# A nanobody on the helical face of a Legionellales antitoxin-like protein

The most distinctive residue of this site is a lysine on a target helix. In the starting design, two binder phenylalanines lie against it while a binder aspartate pairs with its charge, so it demands both apolar and acidic partners. The target is the Antitoxin Xre/MbcA/ParS-like toxin-binding domain-containing protein from Legionellales, and the sequence shown may be one domain of it. The binder is a nanobody. The structures and binding effects described here are computed, not measured; plausible as they are, they remain predictions.

Target sequence: MNISENIQPRKNLVLTKAFCNLAKFYSLTGKDIKHITGISEAGFTRLNQGVKFISPDTKEGEMALLLLRVYRSLNSLVGNNHEKAKRWLNSRNQYFKKTPLEEMATVAGLVSVVNYLDAMRGKL

Starting nanobody: EVQLQESGGGLVQAGGSLRLSCAASGRTDDLFVMGWFRQAPGKEREFVAEIFLSDGNTYYADSVKGRFTISRDNAKNTVYLQMNSLKPEDTAVYYCAAAYVYNPFEYYWGQGTQVTVSS

A model of the two together, with the target as the first chain:
């Protein structure tokens, strides 16, 4: 089933809503969001208020999409259990030698977490 | 996965009203948006209306603004489309759609319900 034409403002709205829901599901603070995506704490507040939107065509949008990939893979691995997902994100991981949340604070680290989770699901 | 069941379609005269319903069942956790699309004969499927389940905010295609209203009943996992002031150009198969937060551009679809507006 293809998704019919989505105009750019609707894509921005949809991405922003999904991202804000993800941040809520994982209890990510404005500081976490800033460290992972570069979106300022004030900017994150405006996203939650519906007065600012992320475009998938920007660097911030690319980071938001990567974080949504983390959510997709992790949520699948823990059987849709957000509390288990949060525990994993906040527990020291032997592969990263830090928490996955800490690892995601750099672009390279965020990509590493995405790749790690995708590999754990059996995808390359 | 979520299953979507539409109802309420039918034949109506121009200027009339119909109310479509879409019941969601199966895996409904992590749904974040539900909405309606329509496909007229010989045309591509087009967006009509959507409601975001976390905040209740609604959005509409320009062609239906002021005439159609989307709403929800969280107790039943059901979304409604009230269609007023119907025009012959509203004739289409109407599809309920839903998306999970982790895959926001990938919709799951119902089977569709026919709406026919006669002159």
């Amino acid at each position: 089933m293809n998704i019919s034409e989505n105009i750019q403002p609707r894509k921005n709205l949809v991405l922003t809503k999904a991202f804000c829901n993800l941040a809520k599901f994982y209890s990510l603070t404005g500081k976490d969001i800033k460290h992972i995506t570069g979106i300022s704490e004030a900017g994150f507040t405006r996203l939650n208020q519906g007065v600012k939107f992320i475009s998938p065509d920007t660097k911030e949008g690319e980071m938001a999409l990567l974080l949504l990939r983390v959510y997709r893979s992790l949520n699948s691995l823990v059987g849709n259990n957000h509390e288990k997902a949060k525990r994993w994100l906040n527990s020291r991981n032997q592969y990263f030698k830090k928490t996955p949340l800490e690892e995601m604070a750099t672009v390279a680290g965020l990509v590493s977490v995405v790749n790690y989770l995708d590999a754990m699901r059996g995808k390359l | 996965e979520v299953q979507l069941q539409e109802s309420g379609g039918g034949l109506v005269q121009a200027g009339g009203s119909l109310r479509l319903s879409c019941a969601a069942s199966g895996r409904t956790d992590d749904l974040f948006v539900m909405g309606w699309f329509r496909q007229a004969p010989g045309k591509e499927r087009e967006f009509v209306a959507e409601i975001f389940l976390s905040d209740g905010n609604t959005y509409y295609a320009d062609s239906v603004k002021g005439r159609f209203t989307i709403s929800r009943d969280n107790a039943k996992n059901t979304v409604y489309l009230q269609m007023n002031s119907l025009k012959p150009e509203d004739t289409a198969v109407y599809y309920c759609a839903a998306a999970y937060v982790y895959n926001p551009f990938e919709y799951y679809w119902g089977q569709g319900t026919q709406v026919t507006v006669s002159s």

Numbering runs sequentially along each chain. The lysine is the target's K17, contacted by F32, F52 and D55 of the binder. Nearby, the target's R10 forms a salt bridge with the binder's E50. CDR3 supplies V101, Y102, P104 and F105, which cover a mostly apolar surface that includes the target's V14, A18 and Y71. Each variant below is compared with the incumbent, the best design at that point.

## The R10 salt bridge and the rings around K17

The first variant is E50G/P104Q. In the incumbent, E50 in CDR2 holds the salt bridge with the target's R10, and P104 in CDR3 sits against the target's A18. The calculation disfavors the pair, and the incumbent stays. Neither new residue is placed reliably. Losing the negative charge opposite R10 probably contributes, but the two edits are not separated.

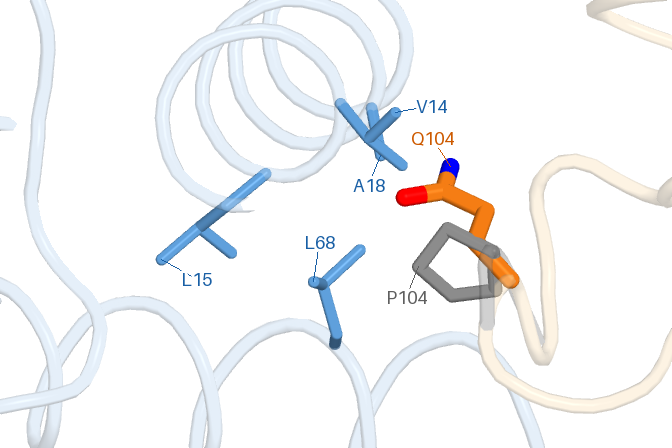
P104Q, with the old side chain in gray, the new one in orange and the target's V14, L15, A18 and L68 in blue, laid onto the earlier design's pose. Only one of the repeated predictions is pictured each time, with dashes for its possible hydrogen bonds; the text follows the consensus of the predictions, so the two can differ.

F32Y changes a CDR1 phenylalanine that packs against the target's V14, K17 and A18. This variant is a poorer predicted binder than the incumbent, which is retained. No dependable pose shows where the tyrosine goes. A likely reason is that its hydroxyl brings polarity to a largely apolar patch.

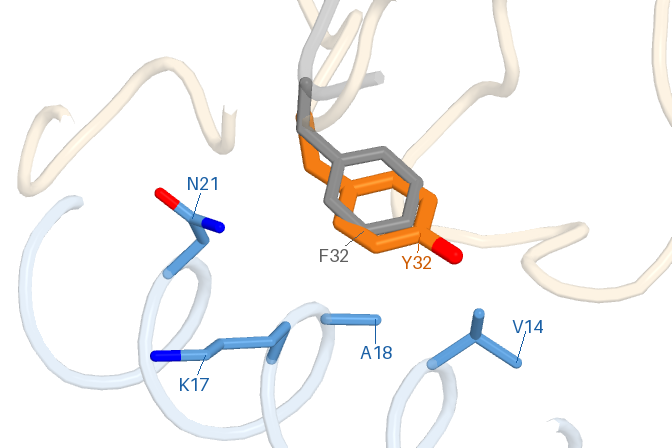
F32Y beside the target's V14, K17, A18 and N21.

R27I/F52L edits two loops at once. R27, in CDR1, makes only marginal contact with the target's N80, whereas F52, in CDR2, covers the target's L13 and K17. The variant scores below the incumbent and is set aside. Its contacts cannot be read with confidence; loss of the aromatic ring at 52 may matter, although R27I changes alongside it.

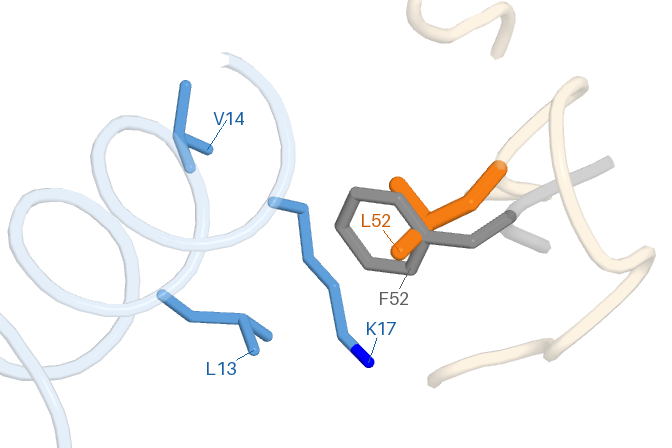
F52L beside the target's L13, V14 and K17.

## The CDR3 contact with Y71 and the CDR2 loop

In Y102N, the edit replaces a CDR3 tyrosine that rests on the target's Y71 and R72. The variant scores level with the incumbent, which stays in place. N102 still reaches both target residues. Elsewhere, the binder's R27, D30 and E50 gain packing on the target's N80, F25 and R10 respectively, while S54 loses its hydrogen bond to the target's N21. These small exchanges may roughly cancel.

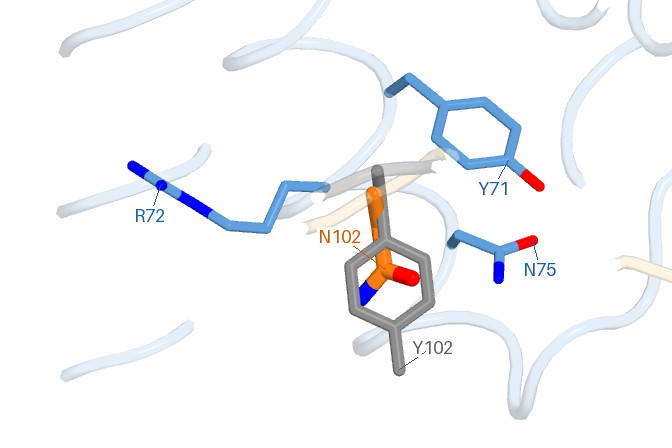
Y102N beside the target's Y71, R72 and N75.

F52H returns to the CDR2 phenylalanine over the target's L13 and K17, this time keeping a ring but making it smaller and more polar. It is predicted to diminish binding, and the incumbent is kept. The pose of H52 is uncertain, so the contacts offer no explanation; the added polarity beside L13 is a plausible one.

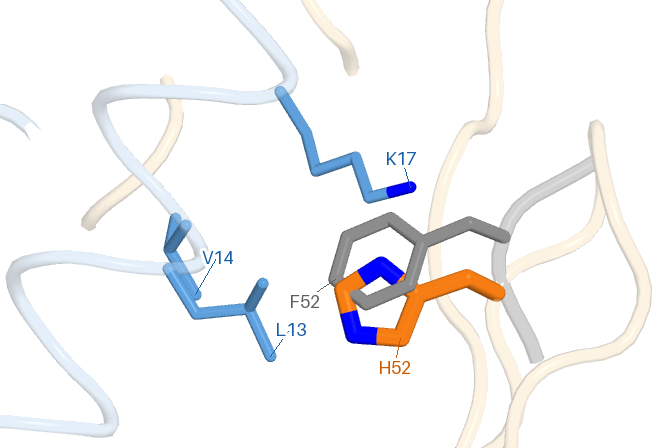
F52H beside the target's L13, V14 and K17.

S54Q lengthens a CDR2 side chain that hydrogen-bonds to the target's N21. The variant is a better predicted binder and becomes the incumbent. Q54 packs against N21, with the earlier hydrogen bond no longer seen. The longer side chain probably offers more contact surface than serine.

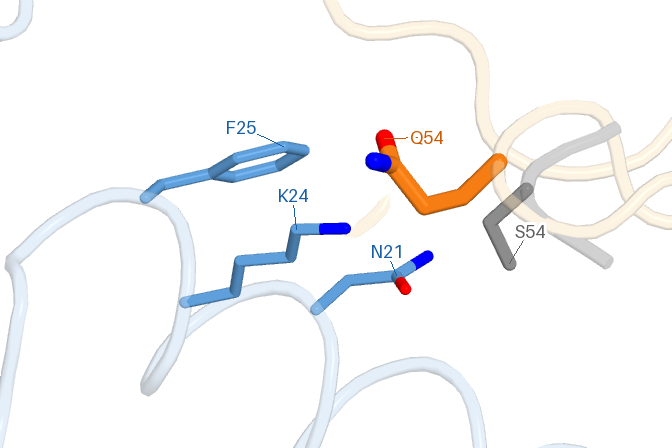
S54Q beside the target's N21, K24 and F25.

## Position 52 and the R10 corner

F52Y, built on the incumbent carrying Q54, adds a hydroxyl to the ring that covers the target's L13 and K17. Binding is predicted to be essentially unchanged, and the edit is not carried forward. Y52 keeps its packing on K17 but not on L13. Retaining a large aromatic ring may be what preserves the predicted binding.

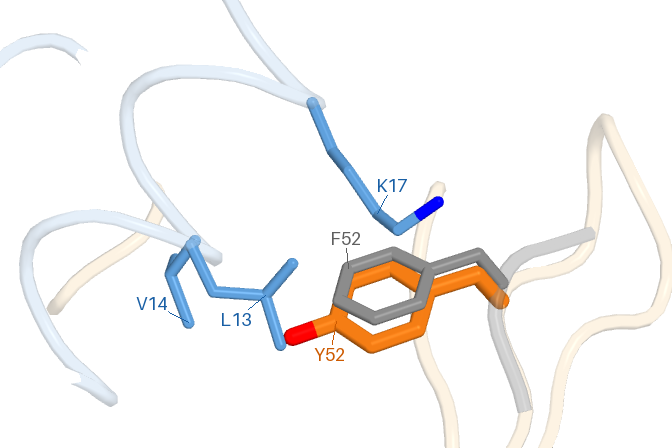
F52Y beside the target's L13, V14 and K17.

Q54S/Y107E reverses the edit at 54, where Q54 packs on the target's N21, and replaces Y107, a CDR3 residue that both packs on and hydrogen-bonds to the target's R10. The calculation separates this variant little, if at all, from the incumbent, which remains. S54 hardly reaches N21, while E107 forms a salt bridge with R10. The binder's F37, F52 and F105 also gain packing on the target's R10, V14 and L65. The new charge pairing may offset the shorter residue at 54, but the paired edits leave this open.

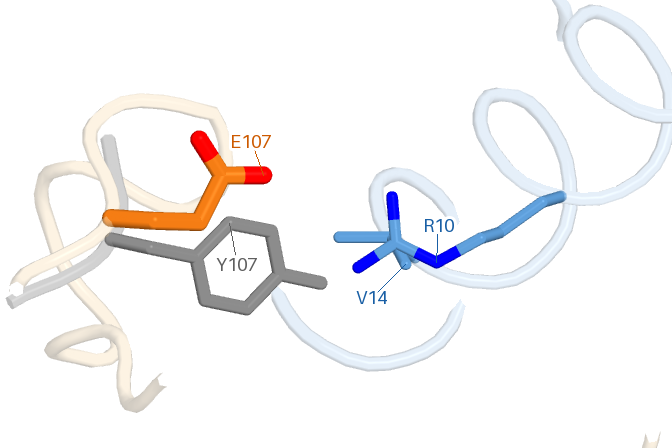
Y107E beside the target's R10 and V14.

F52M swaps the ring over the target's L13 and K17 for a flexible, unbranched side chain. The variant scores far below the incumbent, which stays. M52 has no trustworthy placement, so the contacts are silent; the loss of aromaticity is the likely cause.

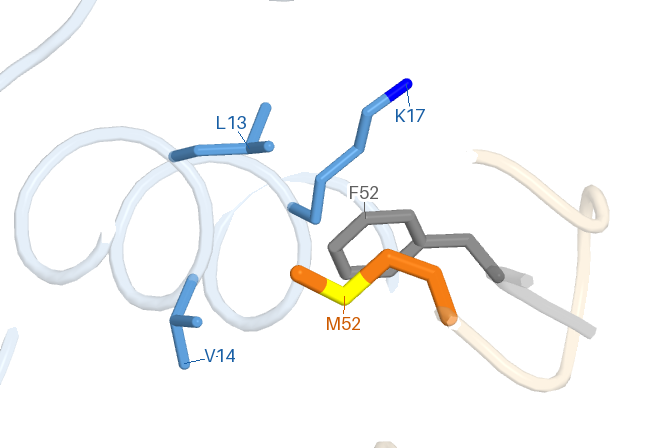
F52M beside the target's L13, V14 and K17.

## CDR1 over K17 and the outer edge of CDR3

F32L replaces the CDR1 ring packed on the target's V14, K17 and A18 with a smaller, still apolar side chain. It is strongly favored by the calculation and becomes the incumbent. L32 keeps K17 and A18 but gives up V14, which the binder's F52 now contacts; the binder's V101 also gains packing on the target's N21. A compact apolar residue seems to suit this patch and lets its neighbor share the surface.

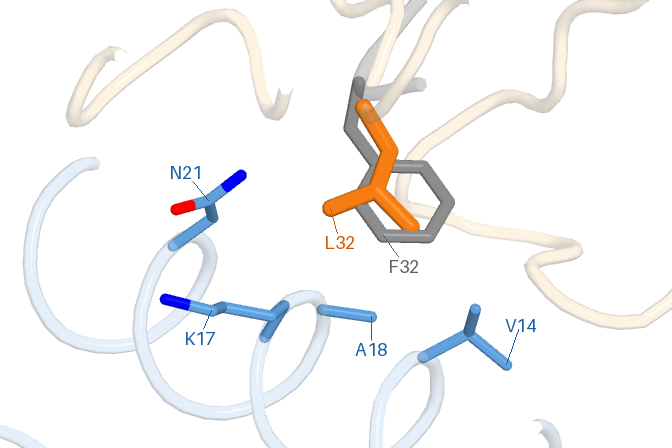
F32L beside the target's V14, K17, A18 and N21.

N103D introduces a negative charge in CDR3, at a residue with no lasting contact to the target. The variant is predicted to bind about as well as the incumbent, which is retained. D103 also finds no stable partner, and the only listed change is that the binder's Q54 loses packing on the target's K24. A position this detached probably has little influence.

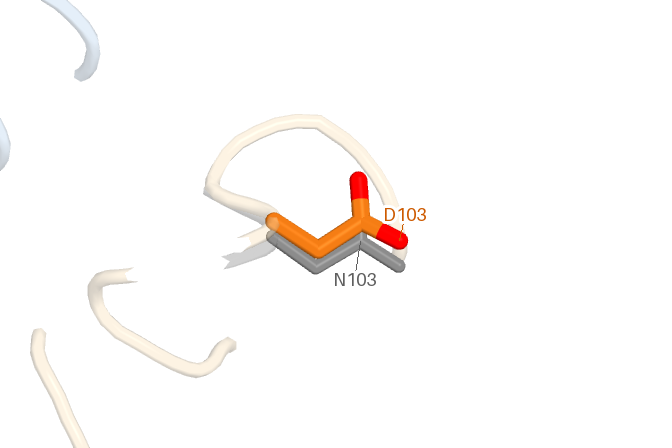
N103D, with no target residue close enough to be drawn.

R27Y/Y102E changes R27, which hydrogen-bonds to the target's N80, and Y102, which packs on the target's Y71 and R72. Nothing clear separates the variant from the incumbent, and the edits are dropped. Both new residues keep those partners. The binder's D30 and N103 gain hydrogen bonds to the target's H82 and R72, whereas its Q54, Y59 and F105 lose packing on the target's F25, K17 and P56. Gains and losses may balance.

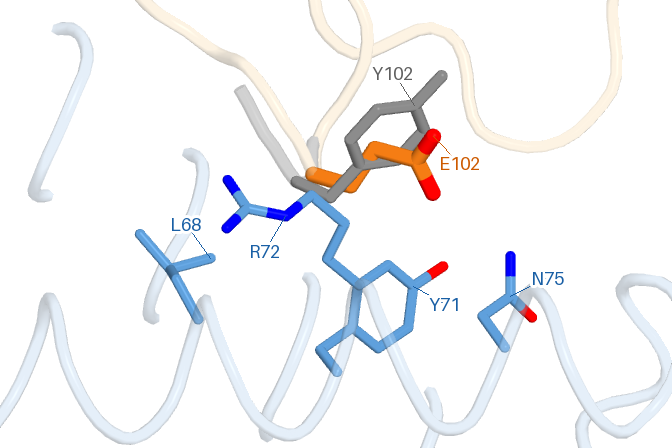
Y102E beside the target's L68, Y71, R72 and N75.

## The apolar floor of CDR3

Y59M/P104Y pairs a CDR2 edit with one in CDR3. Y59 packs on the target's L13 and K17 and hydrogen-bonds to K17; P104 packs on the target's V14, A18 and L68. The calculation disfavors this variant, so the incumbent stands. M59 touches R10 and L13 but no longer K17, and Y104 trades L68 for L15. The binder's F105 gains R10 but loses L15 and P56, and Q54 loses K24. Methionine cannot replace the tyrosine's polar contact with K17, a possible cause that P104Y keeps from being certain.

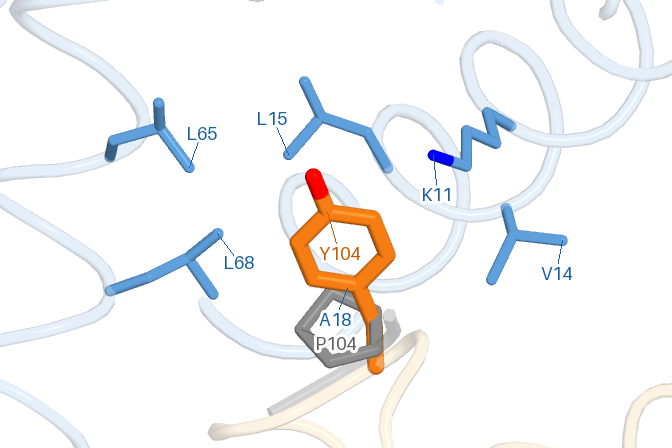
P104Y beside the target's K11, V14, L15, A18, L65 and L68.

V101P alters a CDR3 valine nestled among the target's A18, N21, F25 and Y71. It is a poorer predicted binder, and the incumbent is unchanged. P101 retains every one of these contacts except F25. The binder's R27 gains packing on the target's N80, but D30 loses its hydrogen bond to N75, Q54 its contact with K24 and P104 its contact with V14. Reduced apolar contact probably explains part of the result.

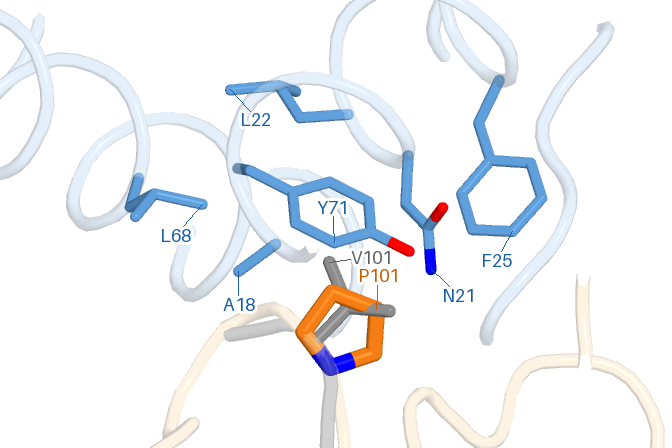
V101P beside the target's A18, N21, L22, F25, L68 and Y71.

Y102F removes the hydroxyl from the side chain resting on the target's Y71 and R72. Despite the edit, the variant scores about even with the incumbent, which is kept. F102 reaches further, packing on the target's L22, F25, Y26, Y71, R72 and H82, and its backbone hydrogen-bonds to R72. The binder's D30 gains packing on F25 and H82 and R27 on N80, but D30 loses hydrogen bonds to Y71 and N75, and Q54 loses F25. The wider apolar contact may be paid for by those lost polar ones.

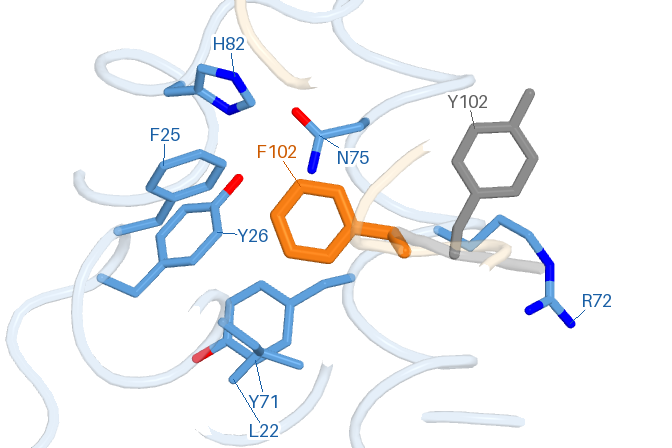
Y102F beside the target's L22, F25, Y26, Y71, R72, N75 and H82.

Y102D/F105L places an acid over the target's Y71 and R72 and a smaller apolar residue where F105 packs on the target's K11, V14, L15 and P56. Together the edits are predicted to boost binding, and the variant becomes the incumbent. D102 keeps both of its partners, while L105 keeps K11 and P56. The binder's L32 now packs on V14 and P104 on L15, although D30 loses its hydrogen bond to N75, Q54 its contact with K24 and V101 its contact with N21. The smaller leucine may let neighbors cover V14 and L15, but the edits' separate contributions are unknown.

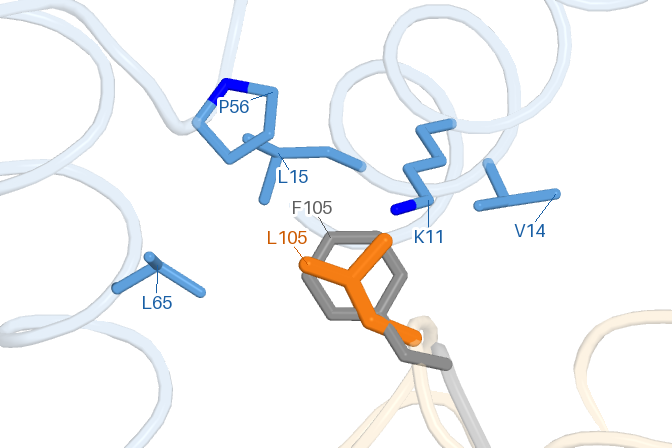
F105L beside the target's K11, V14, L15, P56 and L65.

## The N80 edge and the K17 ring

D29T removes a charge from CDR1, where D29 packs on the target's N80. The result is about equal to the incumbent, which stays. T29 only grazes N80, suggesting that this peripheral contact contributes little.

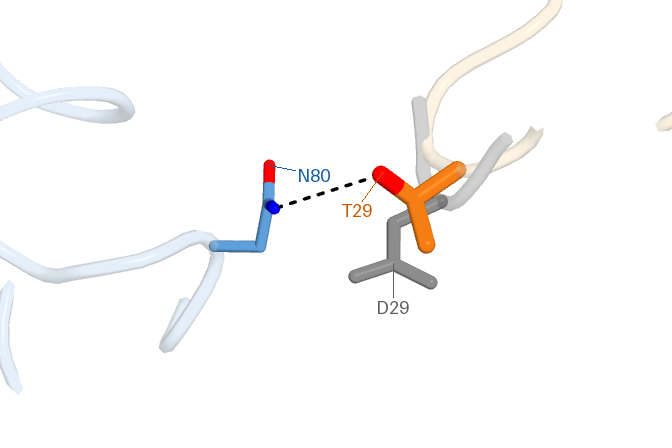
D29T beside the target's N80.

D29N/F52V combines the same CDR1 position, again packed on N80, with the CDR2 ring that covers the target's L13, V14 and K17. The variant is predicted to diminish binding greatly and is not adopted. N29 has only slight contact with N80, and V52 holds K17 alone. Since D29T also weakens the N80 contact without a clear penalty, the smaller, non-aromatic residue at 52 is the likelier cause, though not an isolated one.

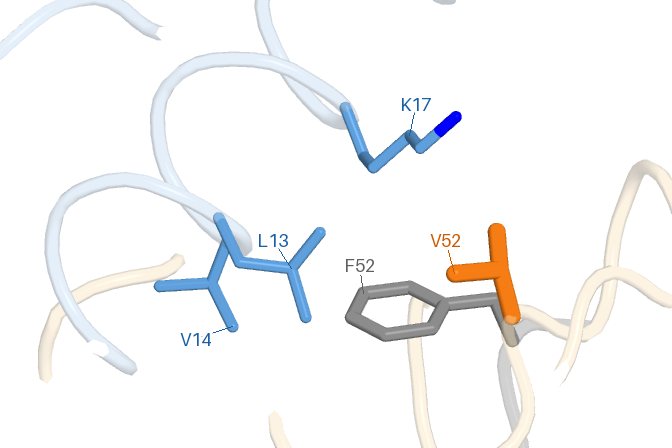
F52V beside the target's L13, V14 and K17.

## The final complex

The overall best design is therefore the incumbent carrying F32L, S54Q, Y102D and F105L. It scores far above the starting nanobody, with a confidently modelled interface.

Final nanobody: EVQLQESGGGLVQAGGSLRLSCAASGRTDDLLVMGWFRQAPGKEREFVAEIFLQDGNTYYADSVKGRFTISRDNAKNTVYLQMNSLKPEDTAVYYCAAAYVDNPLEYYWGQGTQVTVSS

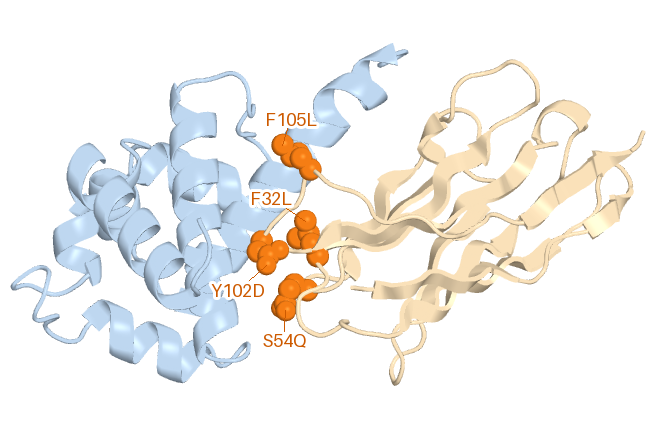
The whole final complex, with the target in pale blue, the binder in pale orange and the side chains that differ from the start as orange spheres.

## What this target wants from a binder

The predictions favor a binder that treats K17 as both a greasy and a charged residue. At binder position 52, they favor a large aromatic ring: phenylalanine and tyrosine score alike, whereas histidine and methionine score lower, as do leucine and valine in paired variants. Position 32 favors compact, apolar leucine over phenylalanine, and tyrosine is best avoided. D55 supplies the acid for K17 in the final model, though no variant tests it.

Around R10, an acidic partner makes sense. E50 provides one, and its loss accompanies a poorer prediction, but only together with P104Q. Glutamate at 107 can also pair with R10, without a demonstrated gain. At position 54, glutamine is favored over serine for its reach toward N21.

The CDR3 surface calls for apolar residues that fit closely. Valine is preferred to proline at 101. Proline at 104 is worth keeping, since both variants that change it score lower, although each carries a second edit. The same caution applies to Y59, whose replacement is tested only alongside P104Y. Leucine at 105 is favored in combination with D102, not proven alone. Position 102 itself is tolerant: asparagine and phenylalanine change little, as does glutamate paired with R27Y.

The rim at 29 and 103 appears permissive, and 27 may be too, though it is never tested alone. The predictions thus favor spending design effort on the center: keep the ring at 52, the compact apolar residue at 32 and the acids facing R10 and K17, and avoid small or flexible replacements at 52 and added polarity at 32.